# A nanobody at an acidic site on a putative Ilumatobacter methyltransferase

This site on a putative methyltransferase from Ilumatobacter mixes carboxylates, aromatic rings and exposed loop backbone. A binder must cover the nonpolar patches while replacing the hydrogen bonds that buried polar groups would otherwise make with water. All structures and binding effects here are computed, not measured, and may be mistaken.

Target sequence: MPQGLRVAESPTGAGRGVFATQPFAAGDEIERCPMLIAEEGNEEELEAGAVGYVFGWGDGQTALALGYGSLYNHSYSPNATTLETKDELVITATRDIAVGEEIYINYMGTAQEGVWFEVLD

Starting nanobody: QVQLVESGGGLVQAGGSLTLSCVASGRTSSNYITGWFRQAPGKEREFVAAILVSLGITNYADSVKGRFTISRDDAKNTVYLQMNSLKPEETAVYYCAARYPGPGITLESRYRYWGQGTQVTVSS

Backbone model:
């Protein structure tokens, strides 16, 4: 289970969300979500088995997010951002997050690609 | 498999408006992102706008914010791009594309399915 996080009903009406149970400072890593990347030729099977949860990953691949990676809700003014590594989605605080706050990302990113999408080795 | 067909392109005077449509068929999902890209003569294809179809969440290139609106009609499996106040430099072939949600929304290499394109010509 990811430390310092819990899943609970979001007051926004978006269903469940991810909430801080410890403080995070701007720049802190919140969670590293492993991505289960479909092997070449298995993309249709992954898509069929995981309808509604499949992520696009890398150059034309598909994947499932593990941990809480599929549960972070969207905001146009998020308190966290995502970073892409080879096989992980890394959730990073963009400002201080207090205990009890819901953690949001922007599902569609911003025009400043370097801020929202960075490949880490 | 998903097939995408654009329509609505044509000739318009500068300052005019057009609406493009992207109709999806085949194995469609409300969990797709549908994006619009454009390629002007002699230039690289560039991101215009995208929408996460299930939730209506959008992203726009800075050059089109306030003038273009992306929207969807889930009952018709159709995404629209309303283009207002068109400029001559927006003459291009406009493509719709689809992908699953994930990083790199503005990167064309992350889009798995592509339409054939529709020509938009903005005369001065």

Numbering is sequential along each chain. Mutated residues always belong to the binder, and each mutant is built on the baseline, the best design so far.

## A50R, I57A and L107F

In CDR2, Ala50 grazes target Met108, and Ile57 rests against target His74, Tyr76, Tyr107 and Met108. Leu107 in CDR3 has no steady partner. Provided these mutations are present, the binder's hold is predicted to loosen. No reliable pose emerges, so lost packing or crowding by arginine are only possibilities. The baseline stays.

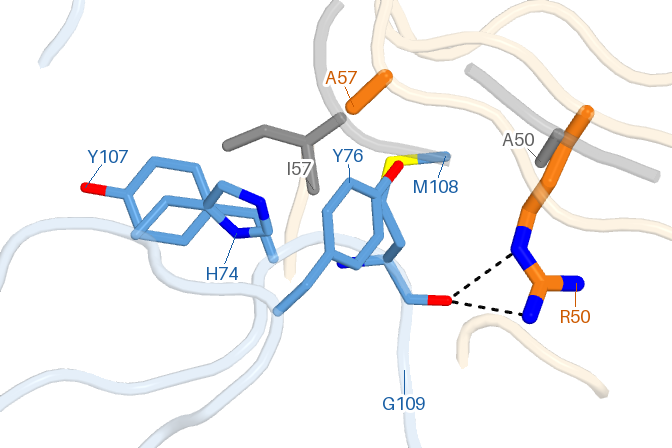
I57A and A50R near target His74, Tyr76, Tyr107 and Met108, with old side chains gray, new ones orange and target residues blue. Dashes in these pictures mark polar contacts in a single prediction; the discussion ignores those that don't recur across predictions.

## N31R and V53L

Asn31 in CDR1 brushes target Gly52 and Val54, while Val53 in CDR2 makes no lasting contact. Following these mutations, the target is expected to be bound less well than by the baseline. Arg31 lies against target Gly52 and hydrogen-bonds to its backbone, and Leu53 remains unengaged. The contacts do not explain the decline, and neither mutation is kept.

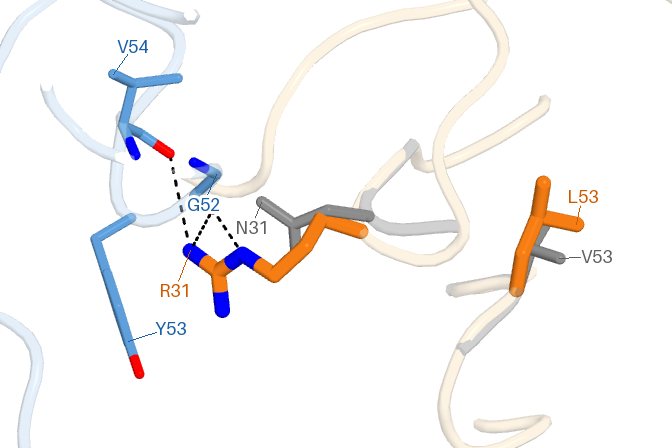
N31R and V53L with target Gly52, Tyr53 and Val54.

## R99S, Y100R and R110P

In CDR3, Arg99 skims target Gly56, and Tyr100 covers target Glu47, Val54, Phe55 and Thr62. Arg110 hydrogen-bonds to target Gly58 and forms salt bridges with target Asp59 and Glu84. In prediction, this combination seems to hurt binding, and it is dropped. The mutant cannot be placed confidently. Losing both aromatic packing and charge pairing is a plausible cause.

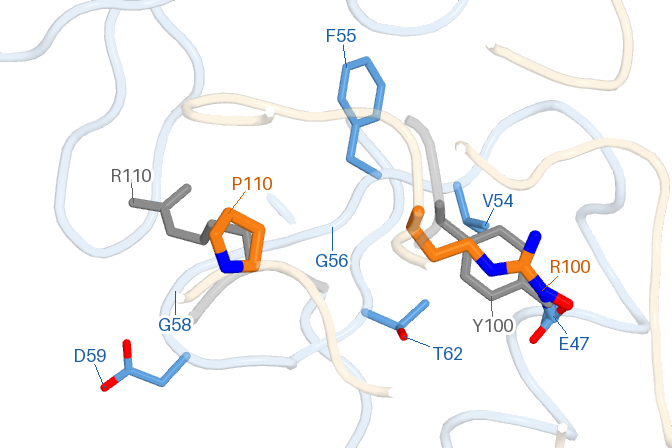
Y100R and R110P with target Glu47, Val54, Phe55 and Asp59.

## N59L, G104R and L107V

Asn59 in CDR2 touches target Met108 and hydrogen-bonds to its backbone. Gly104 and Leu107 in CDR3 lack steady partners. As for this mutant, predicted binding ends up about as before, and the baseline stands. Leu59 keeps the methionine contact without the hydrogen bond, while Arg104 only just reaches target Glu84 and Glu113. Either that bond matters little or the changes offset each other.

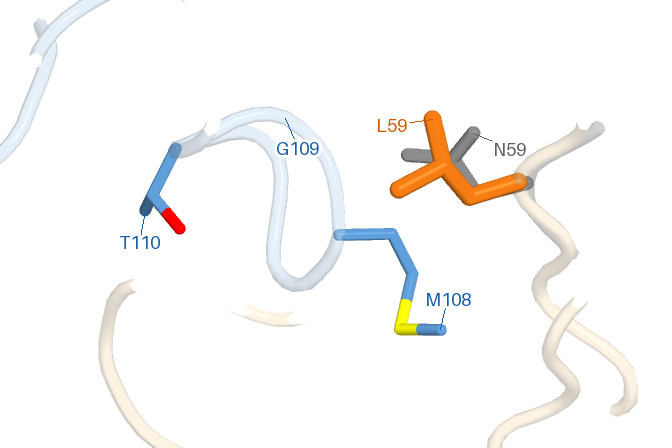
N59L beside target Met108, Gly109 and Thr110.

## I33V and P103Q

Ile33 in CDR1 contacts target Met108, and Pro103 in CDR3 sits against target Trp57, Glu84 and Leu89. These mutations leave the modelled hold tighter, and the mutant becomes the baseline.

Val33 still meets target Met108. Gln103 hydrogen-bonds to the target's Thr82 side chain and to its backbone at Thr82, Thr110 and Ala111. Binder Gly102 and Gly104 gain backbone bonds to target Tyr107 and Gly109, respectively. Glutamine's amide both donates and accepts hydrogen bonds, which probably suits this polar surface, although its effect is not separated from that of I33V.

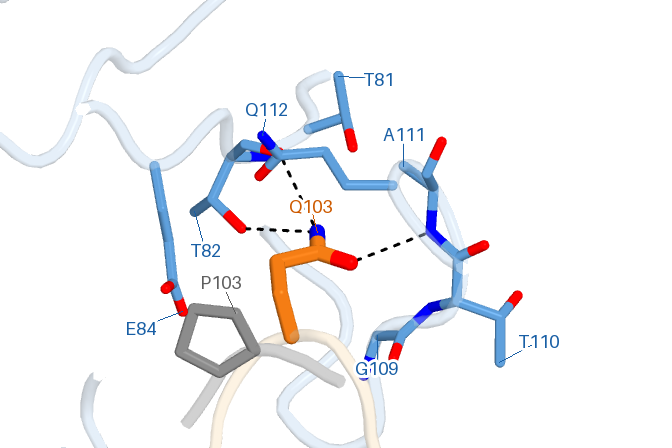
P103Q among target Thr82, Glu84, Thr110 and Ala111.

## I57S, Q103P and S109T

Ile57 now rests on target His74 and Tyr76, Gln103 holds its network around target Thr82, and Ser109 in CDR3 hydrogen-bonds to target Asp59. With these mutations present, the hold is predicted to loosen greatly, so they are discarded. No dependable pose is found. Proline cannot supply glutamine's side-chain bonds and serine offers little nonpolar surface, so both may contribute.

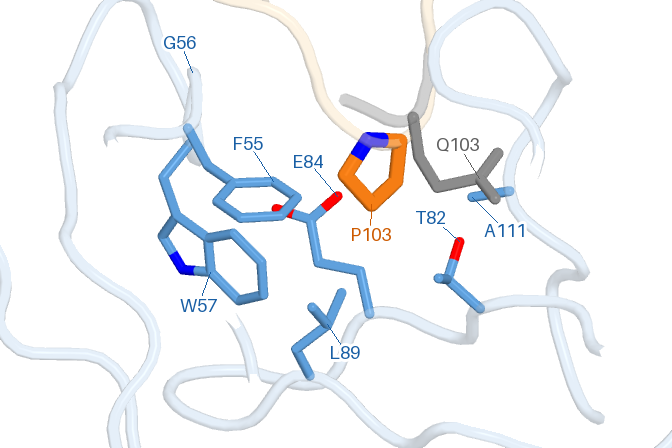
Q103P with target Trp57, Thr82, Glu84 and Leu89.

## G56R, Y100N and G102K

Gly56 in CDR2 grazes target Tyr76, Tyr100 covers the patch around target Val54 and Phe55, and Gly102 pairs with the backbone of target Tyr107 and Gly109. Following these mutations, computed binding is far weaker than for the baseline, which is retained. The binding geometry is uncertain. Asparagine removes an aromatic face, and long side chains may not fit where the glycines sit.

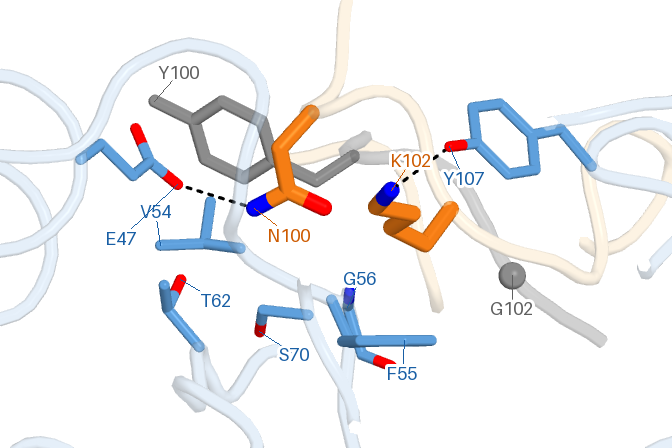
G102K and Y100N with target Glu47, Val54, Phe55 and Tyr107.

## L52F and I105K

Leu52 in CDR2 touches target Tyr107. Ile105 in CDR3 lies on target Met108, its backbone bonding to target Gly109 and Glu113. This pair seems to hurt predicted binding badly and is not kept.

Phe52 retains the tyrosine contact, but Lys105 leaves the methionine for target Gly109 and Thr110. Despite some gains elsewhere, binder Tyr100 loses target Phe55, and binder Gln103 loses part of its network. A charged residue probably suits the methionine patch poorly, though phenylalanine's bulk may share responsibility.

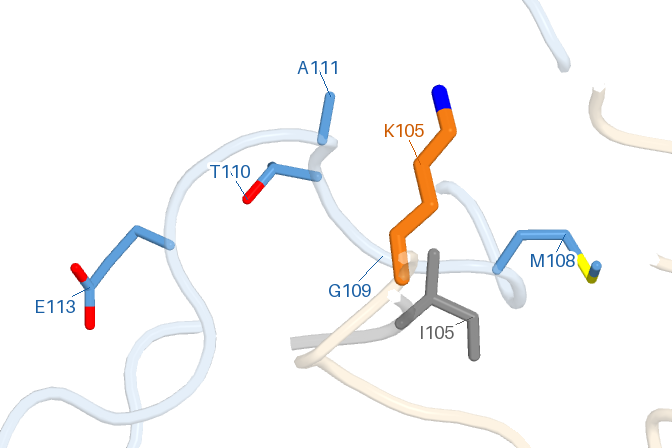
I105K beside target Met108, Gly109, Thr110 and Glu113.

## P101V, G102N and Q103W

Pro101 bonds to the backbone of target Gly56 and touches target Tyr107. Gly102 pairs with target Tyr107 and Gly109, and Gln103 engages target Thr82 and its surroundings. As for this mutant, it ends up binding far worse in prediction, and the baseline stays.

Val101 preserves proline's contacts. Asn102 trades its backbone pairing for target Phe55, Gly56 and Glu84, while Trp103 engages only that glutamate. The new contacts apparently cannot replace the original hydrogen-bond network.

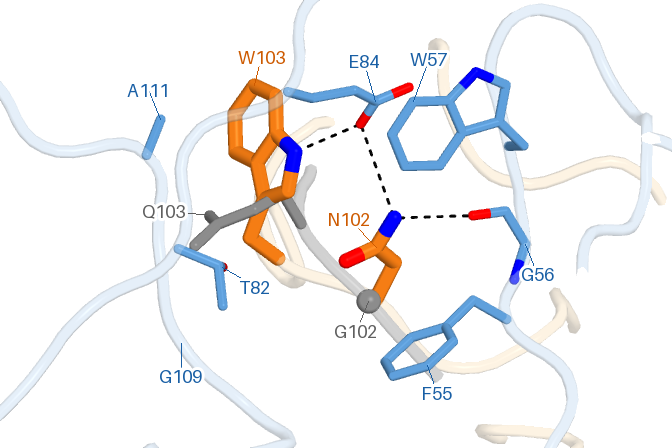
Q103W and G102N with target Phe55, Gly56, Thr82 and Glu84.

## L55Y, I57P and Y100W

In CDR2, Leu55 touches target Tyr107, and Ile57 touches target His74 and Tyr76. Tyr100 covers target Glu47, Val54, Phe55 and Thr62. These mutations leave the predicted hold tighter, and all three enter the baseline.

Trp100 lies against target Glu47, Val54 and Phe55 and adds a hydrogen bond to the glutamate. Tyr55 takes over target His74 and Tyr76 as Pro57 largely withdraws. Indole, a broad ring system with an NH donor, plausibly suits a nonpolar patch edged by a carboxylate, while Tyr55 may make Ile57 dispensable. Their separate contributions are unknown.

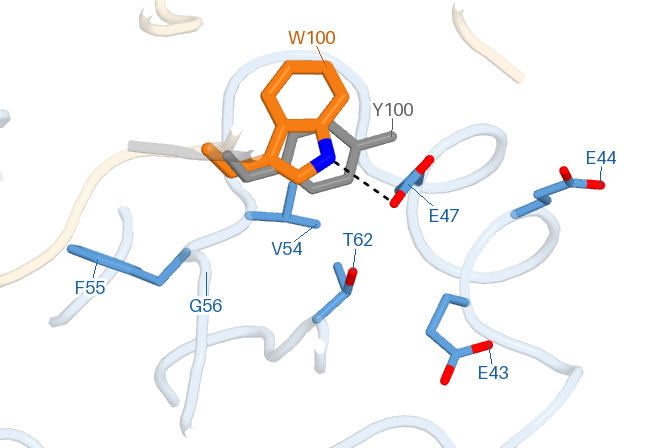
Y100W against target Glu47, Val54, Phe55 and Thr62.

## L107K, S109T and R110S

Leu107 has no regular partner, Ser109 hydrogen-bonds to target Asp59 and Gly60, and Arg110 lies along target Gly58 and pairs with target Glu84. Provided these mutations are present, the hold is expected to loosen, and the baseline remains.

Lys107 stays unengaged and Thr109 keeps serine's bonds, but Ser110 scarcely reaches the target. Binder Gln103 also loses its bond to the side chain of target Thr82. The missing salt bridge is a likely cause.

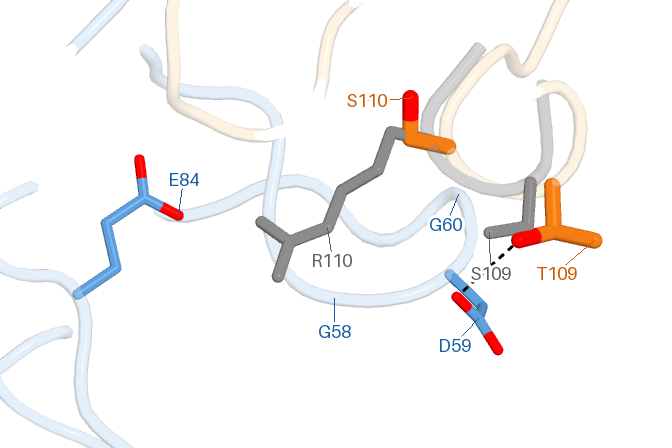
R110S and S109T with target Gly58, Asp59, Gly60 and Glu84.

## V53L, S109T and R110S

Val53 makes no steady contact, whereas Ser109 and Arg110 engage the target's Gly58 to Gly60 loop and Glu84. Following these mutations, the target is predicted to be bound much less well, and none is retained.

The salt bridge again disappears, Thr109 loses target Asp59, and binder Gln103 loses its bonds to target Thr82. These wider losses may explain the larger decline. Leu53 finds no partner, so its role is unclear.

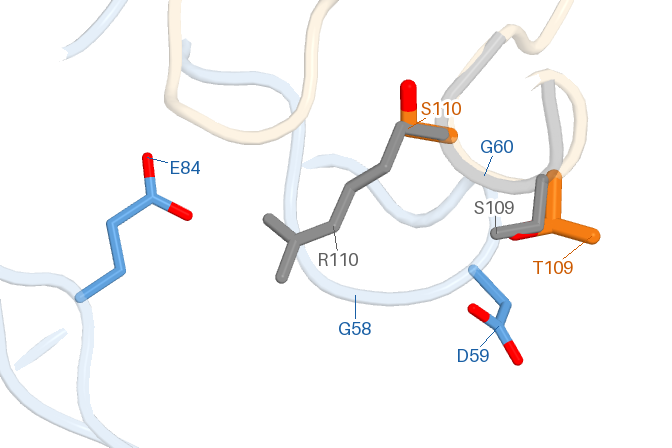
R110S and S109T beside target Gly58 to Gly60 and Glu84.

## N31R and S109T

Asn31 now bonds to the backbone of target Gly52 and touches target Tyr107, while Ser109 bonds to target Asp59 and Gly60. This pair seems to hurt computed binding and is set aside. Both positions keep their partners, and Arg31 adds contact with target Tyr53 and a hydrogen bond to target Tyr107. The contacts offer no explanation, though stripping water from arginine could be costly.

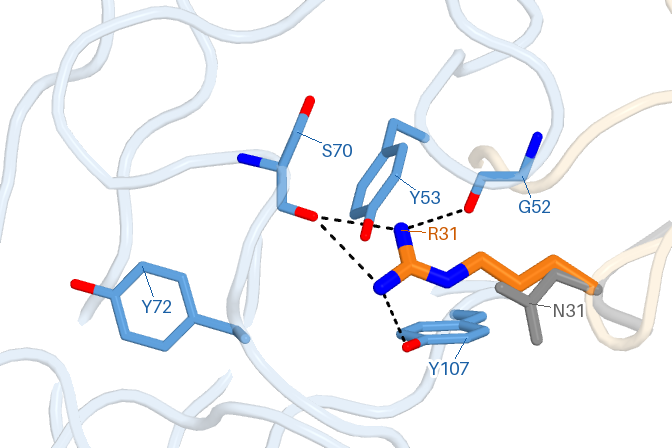
N31R among target Gly52, Tyr53 and Tyr107.

## N31R and R110S

Asn31 meets target Gly52 and Tyr107, and Arg110 meets target Gly58 and Glu84. As for this pair, modelled binding ends up far worse, leaving the baseline in place. Arg31 again bonds to target Gly52 and Tyr107, but Ser110 forms no salt bridge and binder Gln103 loses its bonds to target Thr82. This suggests that Arg110 also helps position the rest of CDR3.

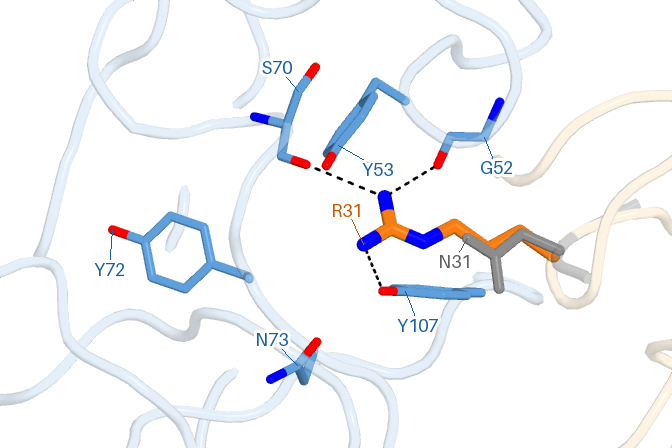
N31R with target Gly52, Ser70 and Tyr107.

## N31R, S109T and R110S

Asn31 contacts target Gly52 and Tyr107, while Ser109 and Arg110 hold the target's Gly58 to Gly60 loop and Glu84. Together these mutations leave the predicted hold far looser, and they are rejected.

The binder shifts, Arg31 exchanges target Gly52 for the backbone of target Ser70, and the bond to target Asp59 and the salt bridge to target Glu84 vanish. Only R110S distinguishes this mutant from the less impaired N31R and S109T pair, which points to a real contribution from Arg110.

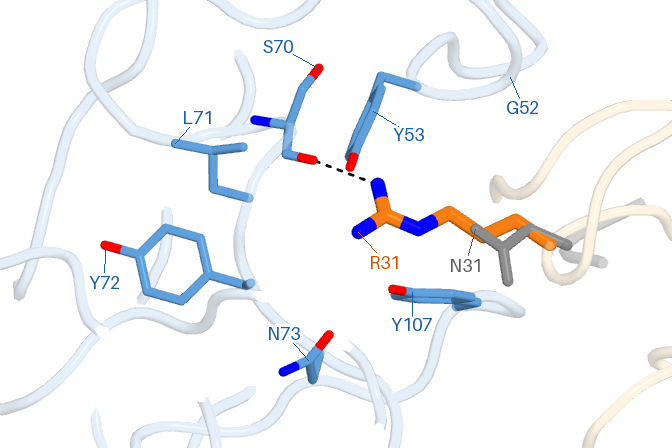
N31R with target Tyr53, Ser70 and Tyr107.

## What this target wants from a binder

The best design carries I33V, L55Y, I57P, Y100W and P103Q. It is predicted to bind far better than the starting nanobody, with moderate confidence in the modelled interface.

Final sequence: QVQLVESGGGLVQAGGSLTLSCVASGRTSSNYVTGWFRQAPGKEREFVAAILVSYGPTNYADSVKGRFTISRDDAKNTVYLQMNSLKPEETAVYYCAARWPGQGITLESRYRYWGQGTQVTVSS

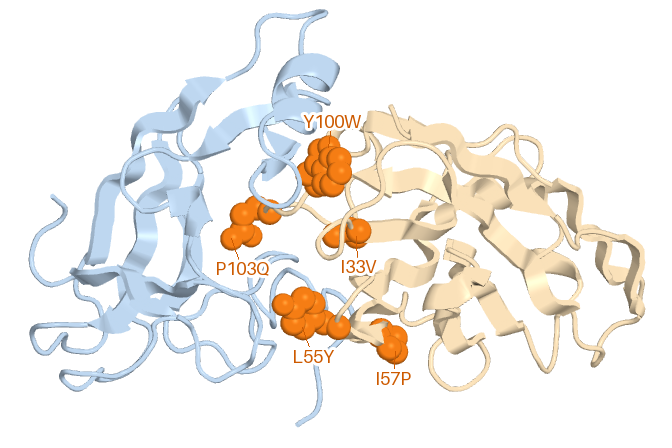
The final complex, with the target pale blue, the binder pale orange and side chains that differ from the start as orange spheres.

The predictions favor an interface led by CDR3. It places an aromatic residue at binder position 100 against target Glu47, Val54 and Phe55, glycine at 102 for close backbone pairing, glutamine at 103 beside target Thr82, and arginine at 110 opposite target Glu84. Around this core, nonpolar binder residues at 33, 52 and 105 cover target Met108, and binder Tyr55 covers target His74 and Tyr76.

The predictions disfavor mutants that put arginine or asparagine at binder position 100, enlarge 102, charge 105 or remove Arg110. Those carrying Arg31 also fare worse, even when they add contacts. Because the mutations come in groups, most single-position preferences remain inferences, with the case for keeping Arg110 the most direct.